The surface to be covered on the CRISPR system Cms protein Csm2 is mostly helical, with a short loop carrying a proline and a threonine. Aromatic and other nonpolar side chains lie among charged ones, so a binder has to accommodate both. The binder here is a nanobody of 116 residues, which reaches the target with its three variable loops, CDR1, CDR2 and CDR3.

The target sequence is: MMNGRQEKFKKIKELKKLIDQHKGLEHINLKELLKPEGGFAKEIVREAGLTISQLRKIFAEFKAIYHKYNKNPDEAKYQMYKLYPLIQYQINRDVIEKEFGYLIFSILDSLDSNPTEQNFKRTMDFMEALVAYAKTKA

The starting nanobody is: EVQLVESGGGLVQAGGSLGLSCSASGLTLSTNVNGWYRQAPGKQREFVARIGLFGKTEYADTVKGRFTISRDNAKNTVYLQMNSLKPEDTAVYYCSSRPIGGPPYWGQGTLVTVSS

Predicted complex (target, then binder):
């Protein structure tokens, strides 16, 4: 059965809502986030057509933030804030689907208001899973 | 030593206004998430207001439009301006500050009593 555009991004929108409700990824079921059948990460790669090249810069930025936030919180804060225009630029150029960009904004908003160790770790776990599932398409 | 000290609590008539402040020593509020919580007698502590790392504010539905959180980085102080106060706003108000990647710190609280 053919579904409209709203159904195309169902998993992205569902995860975005959960992130907003729970102030991040830390309270979302890890199996549902990462599993290869019906999990958020794999389905989002499929829904948004994510490729390694689309994810490369975003992943590198989150990885850098993850490795510095404990010892360089001012630098981590600055780098997090600069991600907003970076993501918007990629949306504007059709490098990524806007629905995926909005999901990244929700993750950033959650780190803004709830910058716990667990939220950072789950964010990194999710980004690693996106990269992993995007590689299986290449 | 980390210390958060609330001040500005007291007795105020319903419909009135009151400003709370929270001064920090031993930590820098500009790289923390800062917030206000309150606890009425016999009730659990509840969220009132939060100001995030980038200055984005968030409020409990019960206080939205009446309360304003702000932060002065130069004074290392966070504020809660409370307007149109109601008797149900009576509580001990606690300041909180969470560093990036860490647990929150709490003040000892300041009592606000709103009389009819």
């Amino acid at each position: 059965m053919m579904n409209g555009r709203q159904e195309k991004f169902k998993k992205i929108k569902e995860l975005k809502k959960l992130i907003d409700q729970h102030k991040g990824l830390e309270h979302i079921n890890l199996k549902e986030l990462l599993k290869p059948e019906g999990g958020f990460a794999k389905e989002i790669v499929r829904e948004a057509g994510l490729t390694i090249s689309q994810l490369r810069k975003i992943f590198a930025e989150f990885k850098a933030i993850y490795h510095k936030y404990n010892k360089n919180p001012d630098e981590a804060k600055y780098q997090m804030y600069k991600l907003y225009p970076l993501i918007q630029y990629q949306i504007n150029r059709d490098v990524i689907e806007k629905e995926f960009g909005y999901l990244i904004f929700s993750i950033l908003d959650s780190l803004d208001s709830n910058p716990t160790e667990q939220n950072f770790k789950r964010t990194m776990d999710f980004m690693e899973a996106l990269v992993a599932y995007a590689k299986t398409k290449a | 030593e980390v210390q958060l000290v609330e001040s500005g609590g007291g007795l105020v008539q319903a419909g009135g206004s009151l400003g709370l402040s929270c001064s920090a020593s031993g930590l820098t509020l500009s790289t923390n998430v800062n917030g206000w919580y309150r606890q009425a007698p016999g009730k659990q502590r509840e969220f009132v207001a939060r100001i995030g790392l980038f200055g984005k504010t968030e409020y409990a539905d019960t206080v939205k439009g009446r309360f304003t959180i702000s932060r002065d980085n130069a004074k290392n102080t966070v504020y809660l301006q409370m307007n149109s106060l109601k008797p149900e706003d009576t509580a001990v108000y606690y300041c909180s500050s969470r560093p990036i990647g860490g647990p929150p710190y709490w003040g000892q609280g300041t009592l606000v009593t709103v009389s009819s």

Residues are numbered sequentially along each chain, not by an antibody scheme, and every mutation is in the binder. The structures, and whether a mutation raises, lowers or preserves binding, are computed rather than measured.

In the starting model, the binder's CDR2 sets L53 and F54 against target D112 and its neighbours, while binder K56 and E58 form salt bridges with target D109 and K23. CDR1 meets target D74, K77, S113 and P115. CDR3 lies along the target loop at P115 and T116 and extends to Y69, P73 and F120.

Trial 1 combines R50→K, K56→Y and I100→Q. Relative to the starting design, this variant is predicted to bind far worse. Originally, binder R50 rests on target S113, near the like charge of target K23, and binder I100 lies against target Y69, P73 and F120. The mutations make position 100 polar and remove the salt bridge at 56. The variant cannot be placed reliably on the target, so its new contacts are unknown.

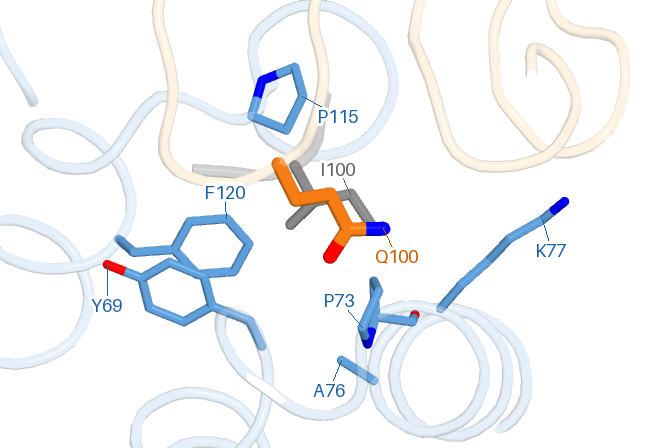
I100→Q overlaid on the earlier pose near target Y69, P73 and F120, with the old side chain gray, the new one orange and target residues blue. In every panel, a dashed line is a polar contact in that particular model; the text counts only contacts that most of the models share.

In trial 2, the starting binder receives just K56→Y and I100→Q, and is expected to bind much less strongly. Again no dependable pose emerges. Keeping the binder's R50 does not rescue the pair, but the cost could come from the lost bridge to target D109, the polar residue at 100, or both.

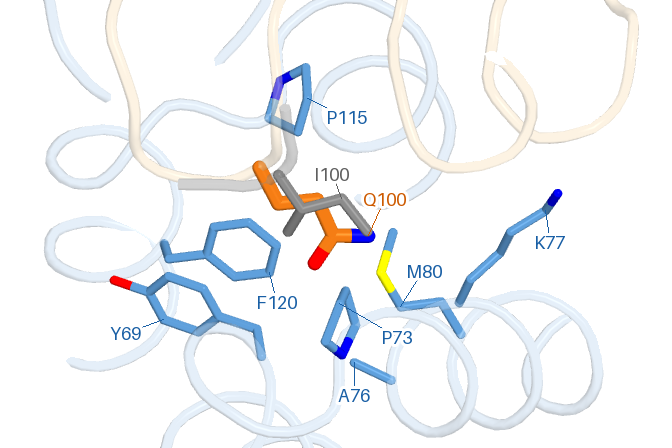
I100→Q laid onto the earlier pose, with target Y69, P73, M80 and F120.

For trial 3, with F54→Y, E58→D and G102→T, the prediction is that binding is sharply down. Binder F54 nestles among target K77, M80, Y81, Y84 and D112, where an added hydroxyl may not fit. Aspartate shortens the side chain that reaches target K23, and threonine restricts a CDR3 position that only grazes target P115. Without a trustworthy model of the complex, these remain possibilities.

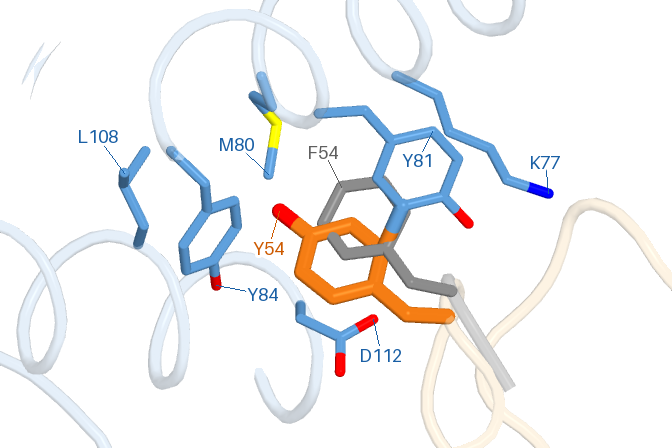
F54→Y among target K77, M80, Y81, Y84 and D112.

Trial 4 makes V33→L, L53→V and R98→Q, one in each loop. Against the start, still the best design so far, it is computed to bind far worse. All three original side chains touch target P115, so reshaping them together may spoil the fit around that proline. The variant's own placement is uncertain.

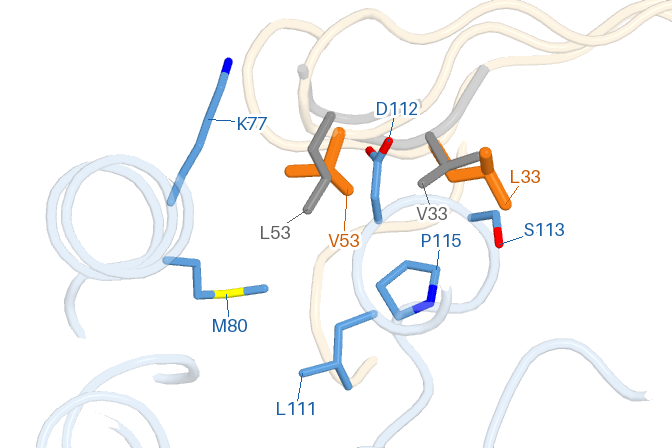
L53→V and V33→L beside target K77, D112, S113 and P115.

If the binder takes V33→M and P99→A, as in trial 5, it is predicted to hold the target much less strongly. Binder V33 sits against target S113 and P115, while binder P99 only brushes the latter. No reliable pose results. Methionine may be too long for the space, or losing proline's rigid ring may loosen CDR3.

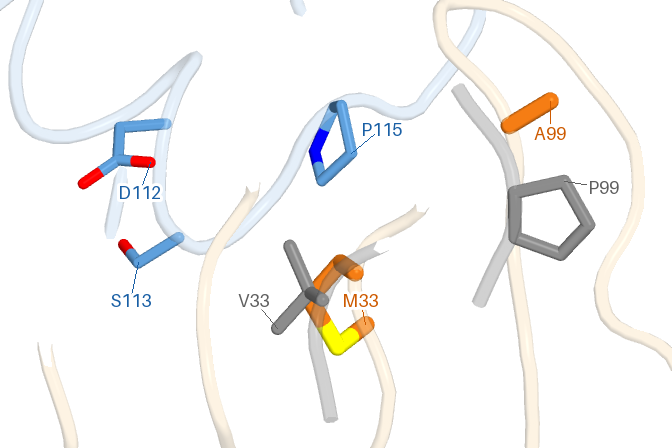
V33→M and P99→A with target D112, S113 and P115.

Trial 6 pairs R50→K with I100→Q, and the computed call is a steep fall in binding. The binder keeps K56, the partner of target D109, yet still finds no convincing pose. I100→Q is common to trials 1, 2 and 6, which casts suspicion on it in these combinations, although it has not been tested alone.

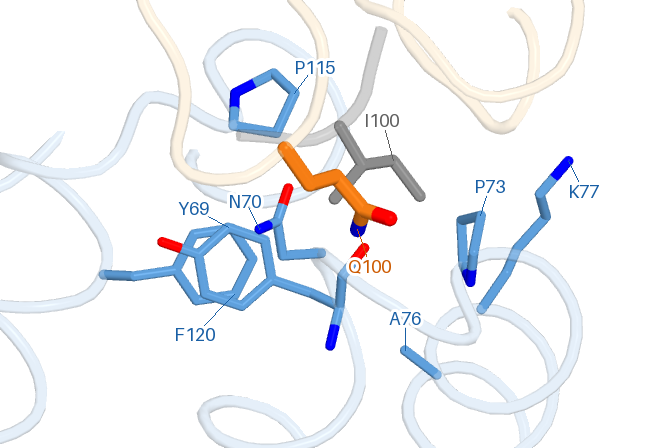
I100→Q near target Y69, N70, P73 and F120.

Trial 7 introduces F54→I, K56→L and I100→L. Compared with the start, the variant is expected to bind far worse. It gives up the aromatic ring that meets target M80, Y81 and Y84, loses the charge facing target D109, and changes the branching at 100. Its contacts cannot be assigned, but being hydrophobic at these positions is apparently not enough.

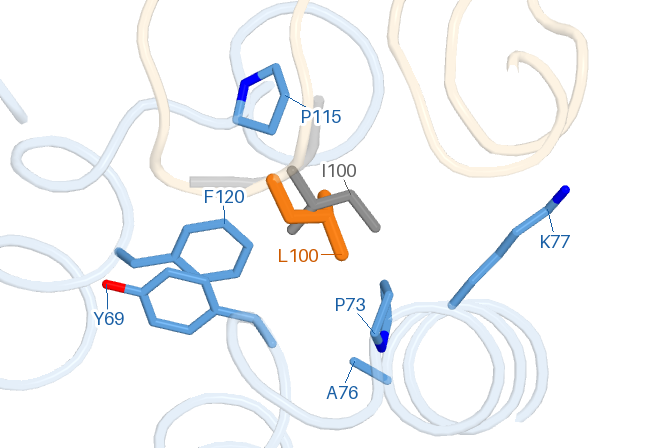
I100→L beside target Y69, P73, P115 and F120.

With T31→V and F54→Y in trial 8, the binder is predicted to attach much less strongly. Binder T31 lies against target D74, and valine would offer that carboxylate a wholly nonpolar neighbour. Tyrosine at 54 appears for a second time in a variant with no settled pose, though either mutation could be responsible.

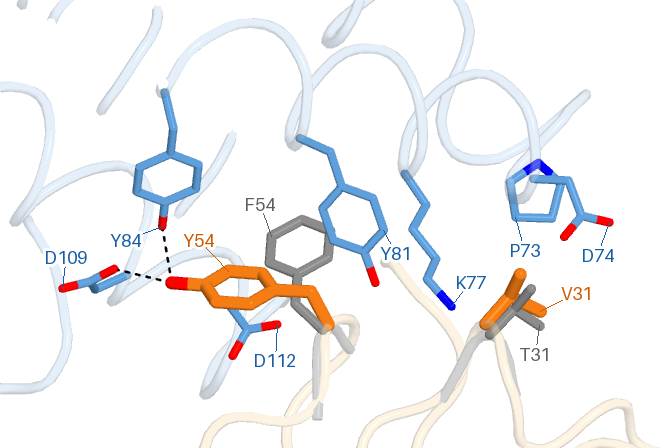
F54→Y and T31→V with target D74, K77, Y81, Y84 and D112.

The call for trial 9, F54→P with R98→K, is that predicted binding is far down. Proline cannot span the surface that phenylalanine covers, and it constrains a backbone that hydrogen-bonds to target D112. Lysine also changes the CDR3 side chain lying on target P115 and T116. The modelled complex is too uncertain to distinguish these effects.

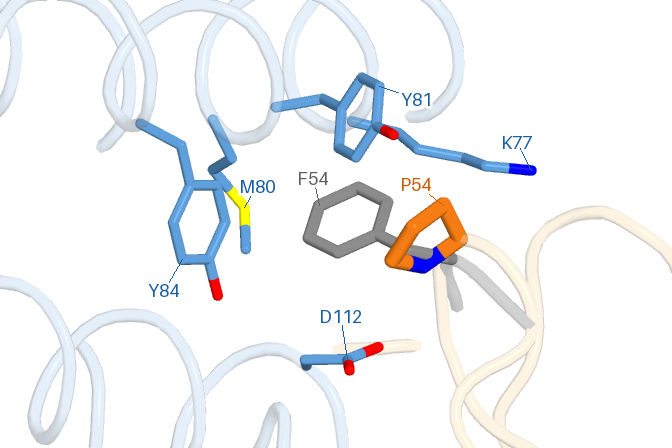
F54→P superimposed on the earlier pose, with target K77, M80, Y81, Y84 and D112.

Trial 10 brings together R50→K, K56→Y and E58→Y, all in CDR2. Relative to the start, it is predicted to bind better. Binder K50 stays against target S113 and adds a hydrogen bond to its backbone, and the close approach to the like charge of target K23 is gone. Both salt bridges disappear. Instead, binder Y56 leans on target D112, while binder Y58 hydrogen-bonds to that aspartate and rests on target S113. Nearby, binder L53 exchanges a backbone hydrogen bond to target K77 for packing against it.

Exposed salt bridges are often worth little because water competes for the charges, so a closer fit around target D112 and S113 may outweigh them. No single mutation can be credited, and all three are carried forward in the best design so far.

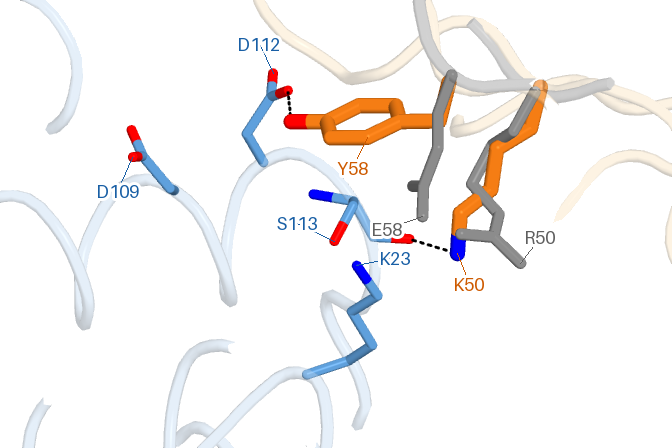
E58→Y and R50→K with target K23, D109, D112 and S113.

When trial 11 adds F54→Y and I100→Q to this new design, it is expected to bind much less strongly. The mutations add polarity at two largely nonpolar contacts, one around target M80 and Y81 and the other around target P73 and F120. No credible pose is found, so the revised CDR2 does not appear to compensate for this pair.

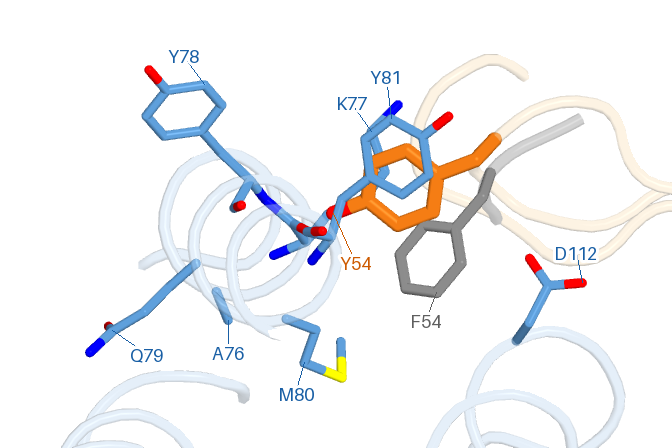
F54→Y overlaid on the earlier pose near target K77, M80, Y81 and D112.

For R98→W and P99→Y in trial 12, computed binding is down by a wide margin. Where binder R98 lay along target P115 and T116, tryptophan finds no lasting contact, and tyrosine at 99 skims target P115 just as proline did. CDR1 also loses the contacts of T31 with target D74 and of V33 with target S113. The bulky rings may shift the binder without adding useful packing.

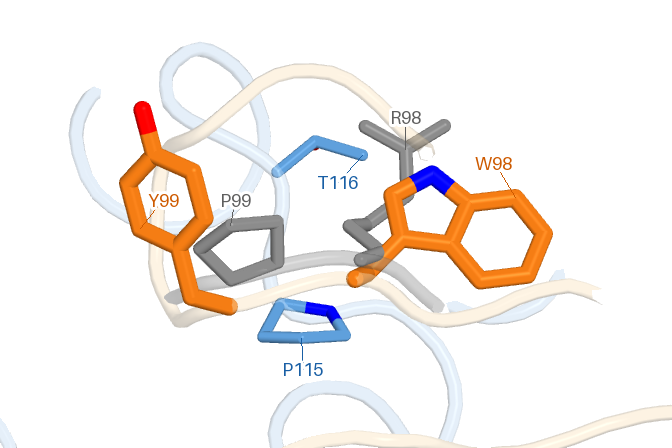
R98→W and P99→Y beside target P115 and T116.

Trial 13 tests L53→E and I100→V. Relative to the best design so far, it is predicted to bind far worse. Binder L53 fits against target K77, D112 and P115, so glutamate would bring a negative charge close to an aspartate. Valine shortens the reach toward target Y69, P73 and F120. Both explanations are inferences, since the variant has no dependable pose.

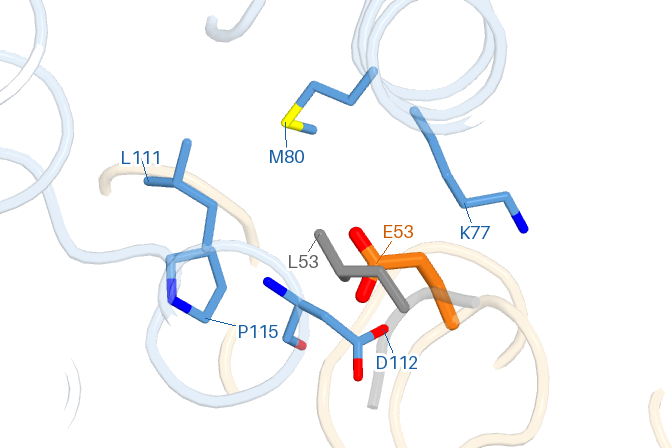
L53→E laid onto the earlier pose among target K77, M80, L111, D112 and P115.

If the binder is given T31→N and Y56→H, as in trial 14, it is expected to bind more strongly. Binder T31 simply rested against target D74, whereas N31 hydrogen-bonds to target D74 and K77. An amide can both donate and accept, which suits a neighbouring acid and base. Histidine at 56 makes less contact with target D112 than tyrosine did, so the contacts point toward position 31, although the trial does not isolate it. Both mutations are carried forward.

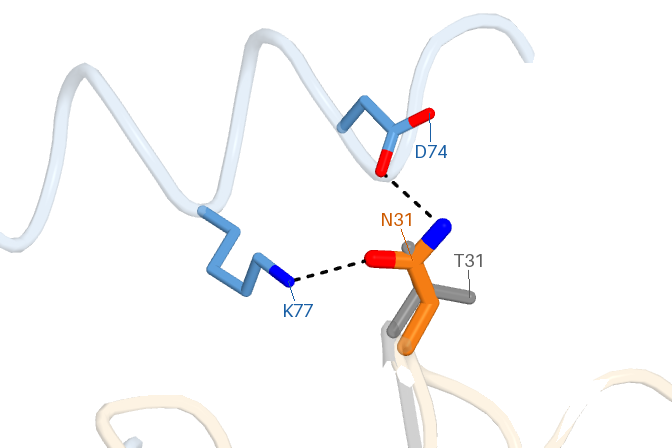
T31→N with target D74 and K77.

Trial 15 applies L53→N, R98→Y and P99→I, and the prediction is a large drop in binding. All three binder positions border target P115, and the variant cannot be positioned with confidence. As in trials 4 and 13, losing leucine's nonpolar shape at 53 may matter, but the CDR3 mutations could equally contribute.

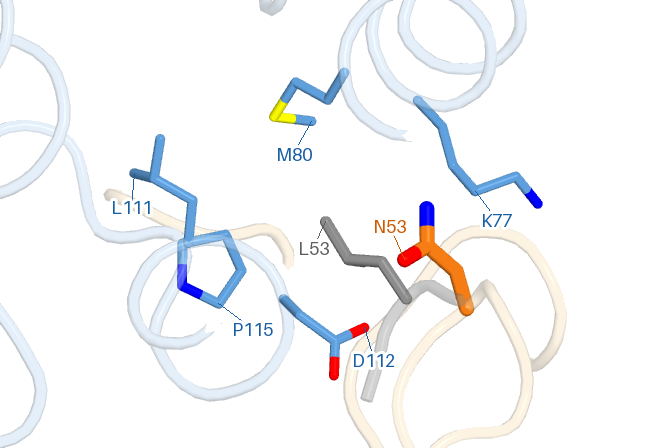
L53→N superimposed on the earlier pose near target K77, M80, D112 and P115.

Trial 16 makes K50→Y and G55→A in CDR2. Against the best design so far, it is modelled as binding far worse. Binder Y50 gives up both the hydrogen bond and the packing that lysine made with target S113, and only grazes target K23. Binder A55, like the glycine before it, hardly meets target D112, although binder H56 gains a hydrogen bond there. The lost contacts at 50 are a plausible cause, and alanine may also strain the loop.

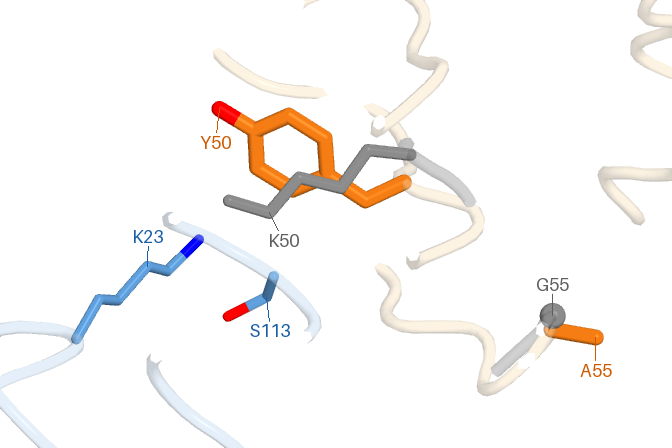
K50→Y and G55→A with target K23 and S113.

Given F54→I and G101→D in trial 17, the binder is predicted to bind much less strongly. Isoleucine keeps most of phenylalanine's partners but no longer reaches target M80. Binder D101 loses glycine's backbone hydrogen bond to target P115, and while it bonds to target N70, it sits near the like charge of target E117.

Elsewhere, binder H56, Y58 and I100 gain contacts with target Y84, D109 and P115, respectively. Binder N31 loses its hydrogen bond to target D74, and binder L53 and R98 lose packing on target D112 and P115. The interface seems to rearrange, with gains that do not repay the losses.

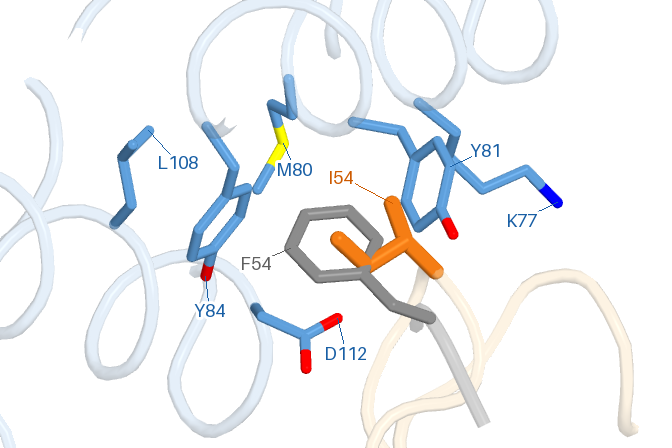
F54→I among target K77, M80, Y81, Y84 and D112.

For trial 18, H56→Y with I100→Q, the computed call is that binding is up, and both mutations are kept. Restoring tyrosine at 56 restores packing on target D112. Binder Q100 still lies against target Y69, P73 and F120, and adds a hydrogen bond to the backbone of that proline. Glutamine can supply packing through its methylene groups while its amide finds a polar partner.

I100→Q also appears in trials 1, 2, 6 and 11, which all fare badly. Its effect may depend on the surrounding sequence, and the contacts do not explain the difference. Nor can its share of this gain be separated from that of H56→Y.

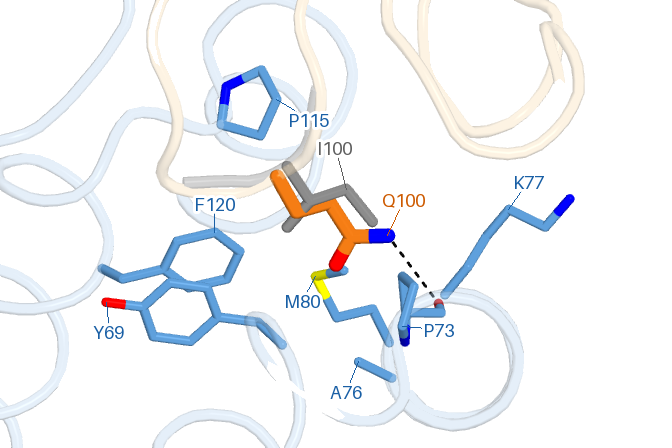
I100→Q with target Y69, P73, P115 and F120.

The design from trial 18 is the best overall, and is predicted to bind far better than the start, with a confidently modelled interface. It carries T31→N, R50→K, K56→Y, E58→Y and I100→Q.

Its sequence is: EVQLVESGGGLVQAGGSLGLSCSASGLTLSNNVNGWYRQAPGKQREFVAKIGLFGYTYYADTVKGRFTISRDNAKNTVYLQMNSLKPEDTAVYYCSSRPQGGPPYWGQGTLVTVSS

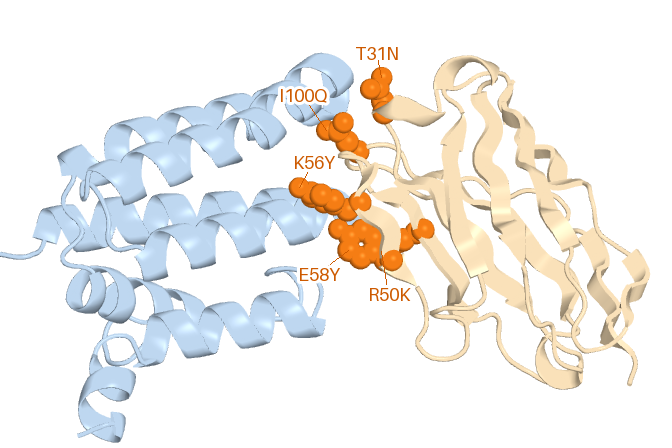
The whole final complex, with the target pale blue, the binder pale orange and the side chains that differ from the start as orange spheres.

On this target, the predictions favor a nonpolar centre in CDR2: leucine at 53 against target K77, D112 and P115, and phenylalanine at 54 reaching target M80, Y81 and Y84, with both backbones bonded to target D112. Around it, they favor lysine at 50 and tyrosines at 56 and 58, which together engage target D112 and S113 in place of the original salt bridges.

In CDR1, the favored arrangement has the backbone of S30 bonded to target K77, a small amide at 31 that rests on target D74 and also bonds to that lysine, and a compact valine at 33. In CDR3, it has arginine at 98 along target P115 and T116, and glycine at 101 bonded to the target's backbone. Position 100 needs to cover target Y69, P73 and F120, which glutamine does in the final sequence.

The predictions disfavor the combinations that replace binder L53 or F54, enlarge V33, put aromatic bulk at 50, 98 or 99, or bring an acid at 101 near target E117. Each of these was tried alongside other mutations, so they are cautions about a position rather than isolated effects.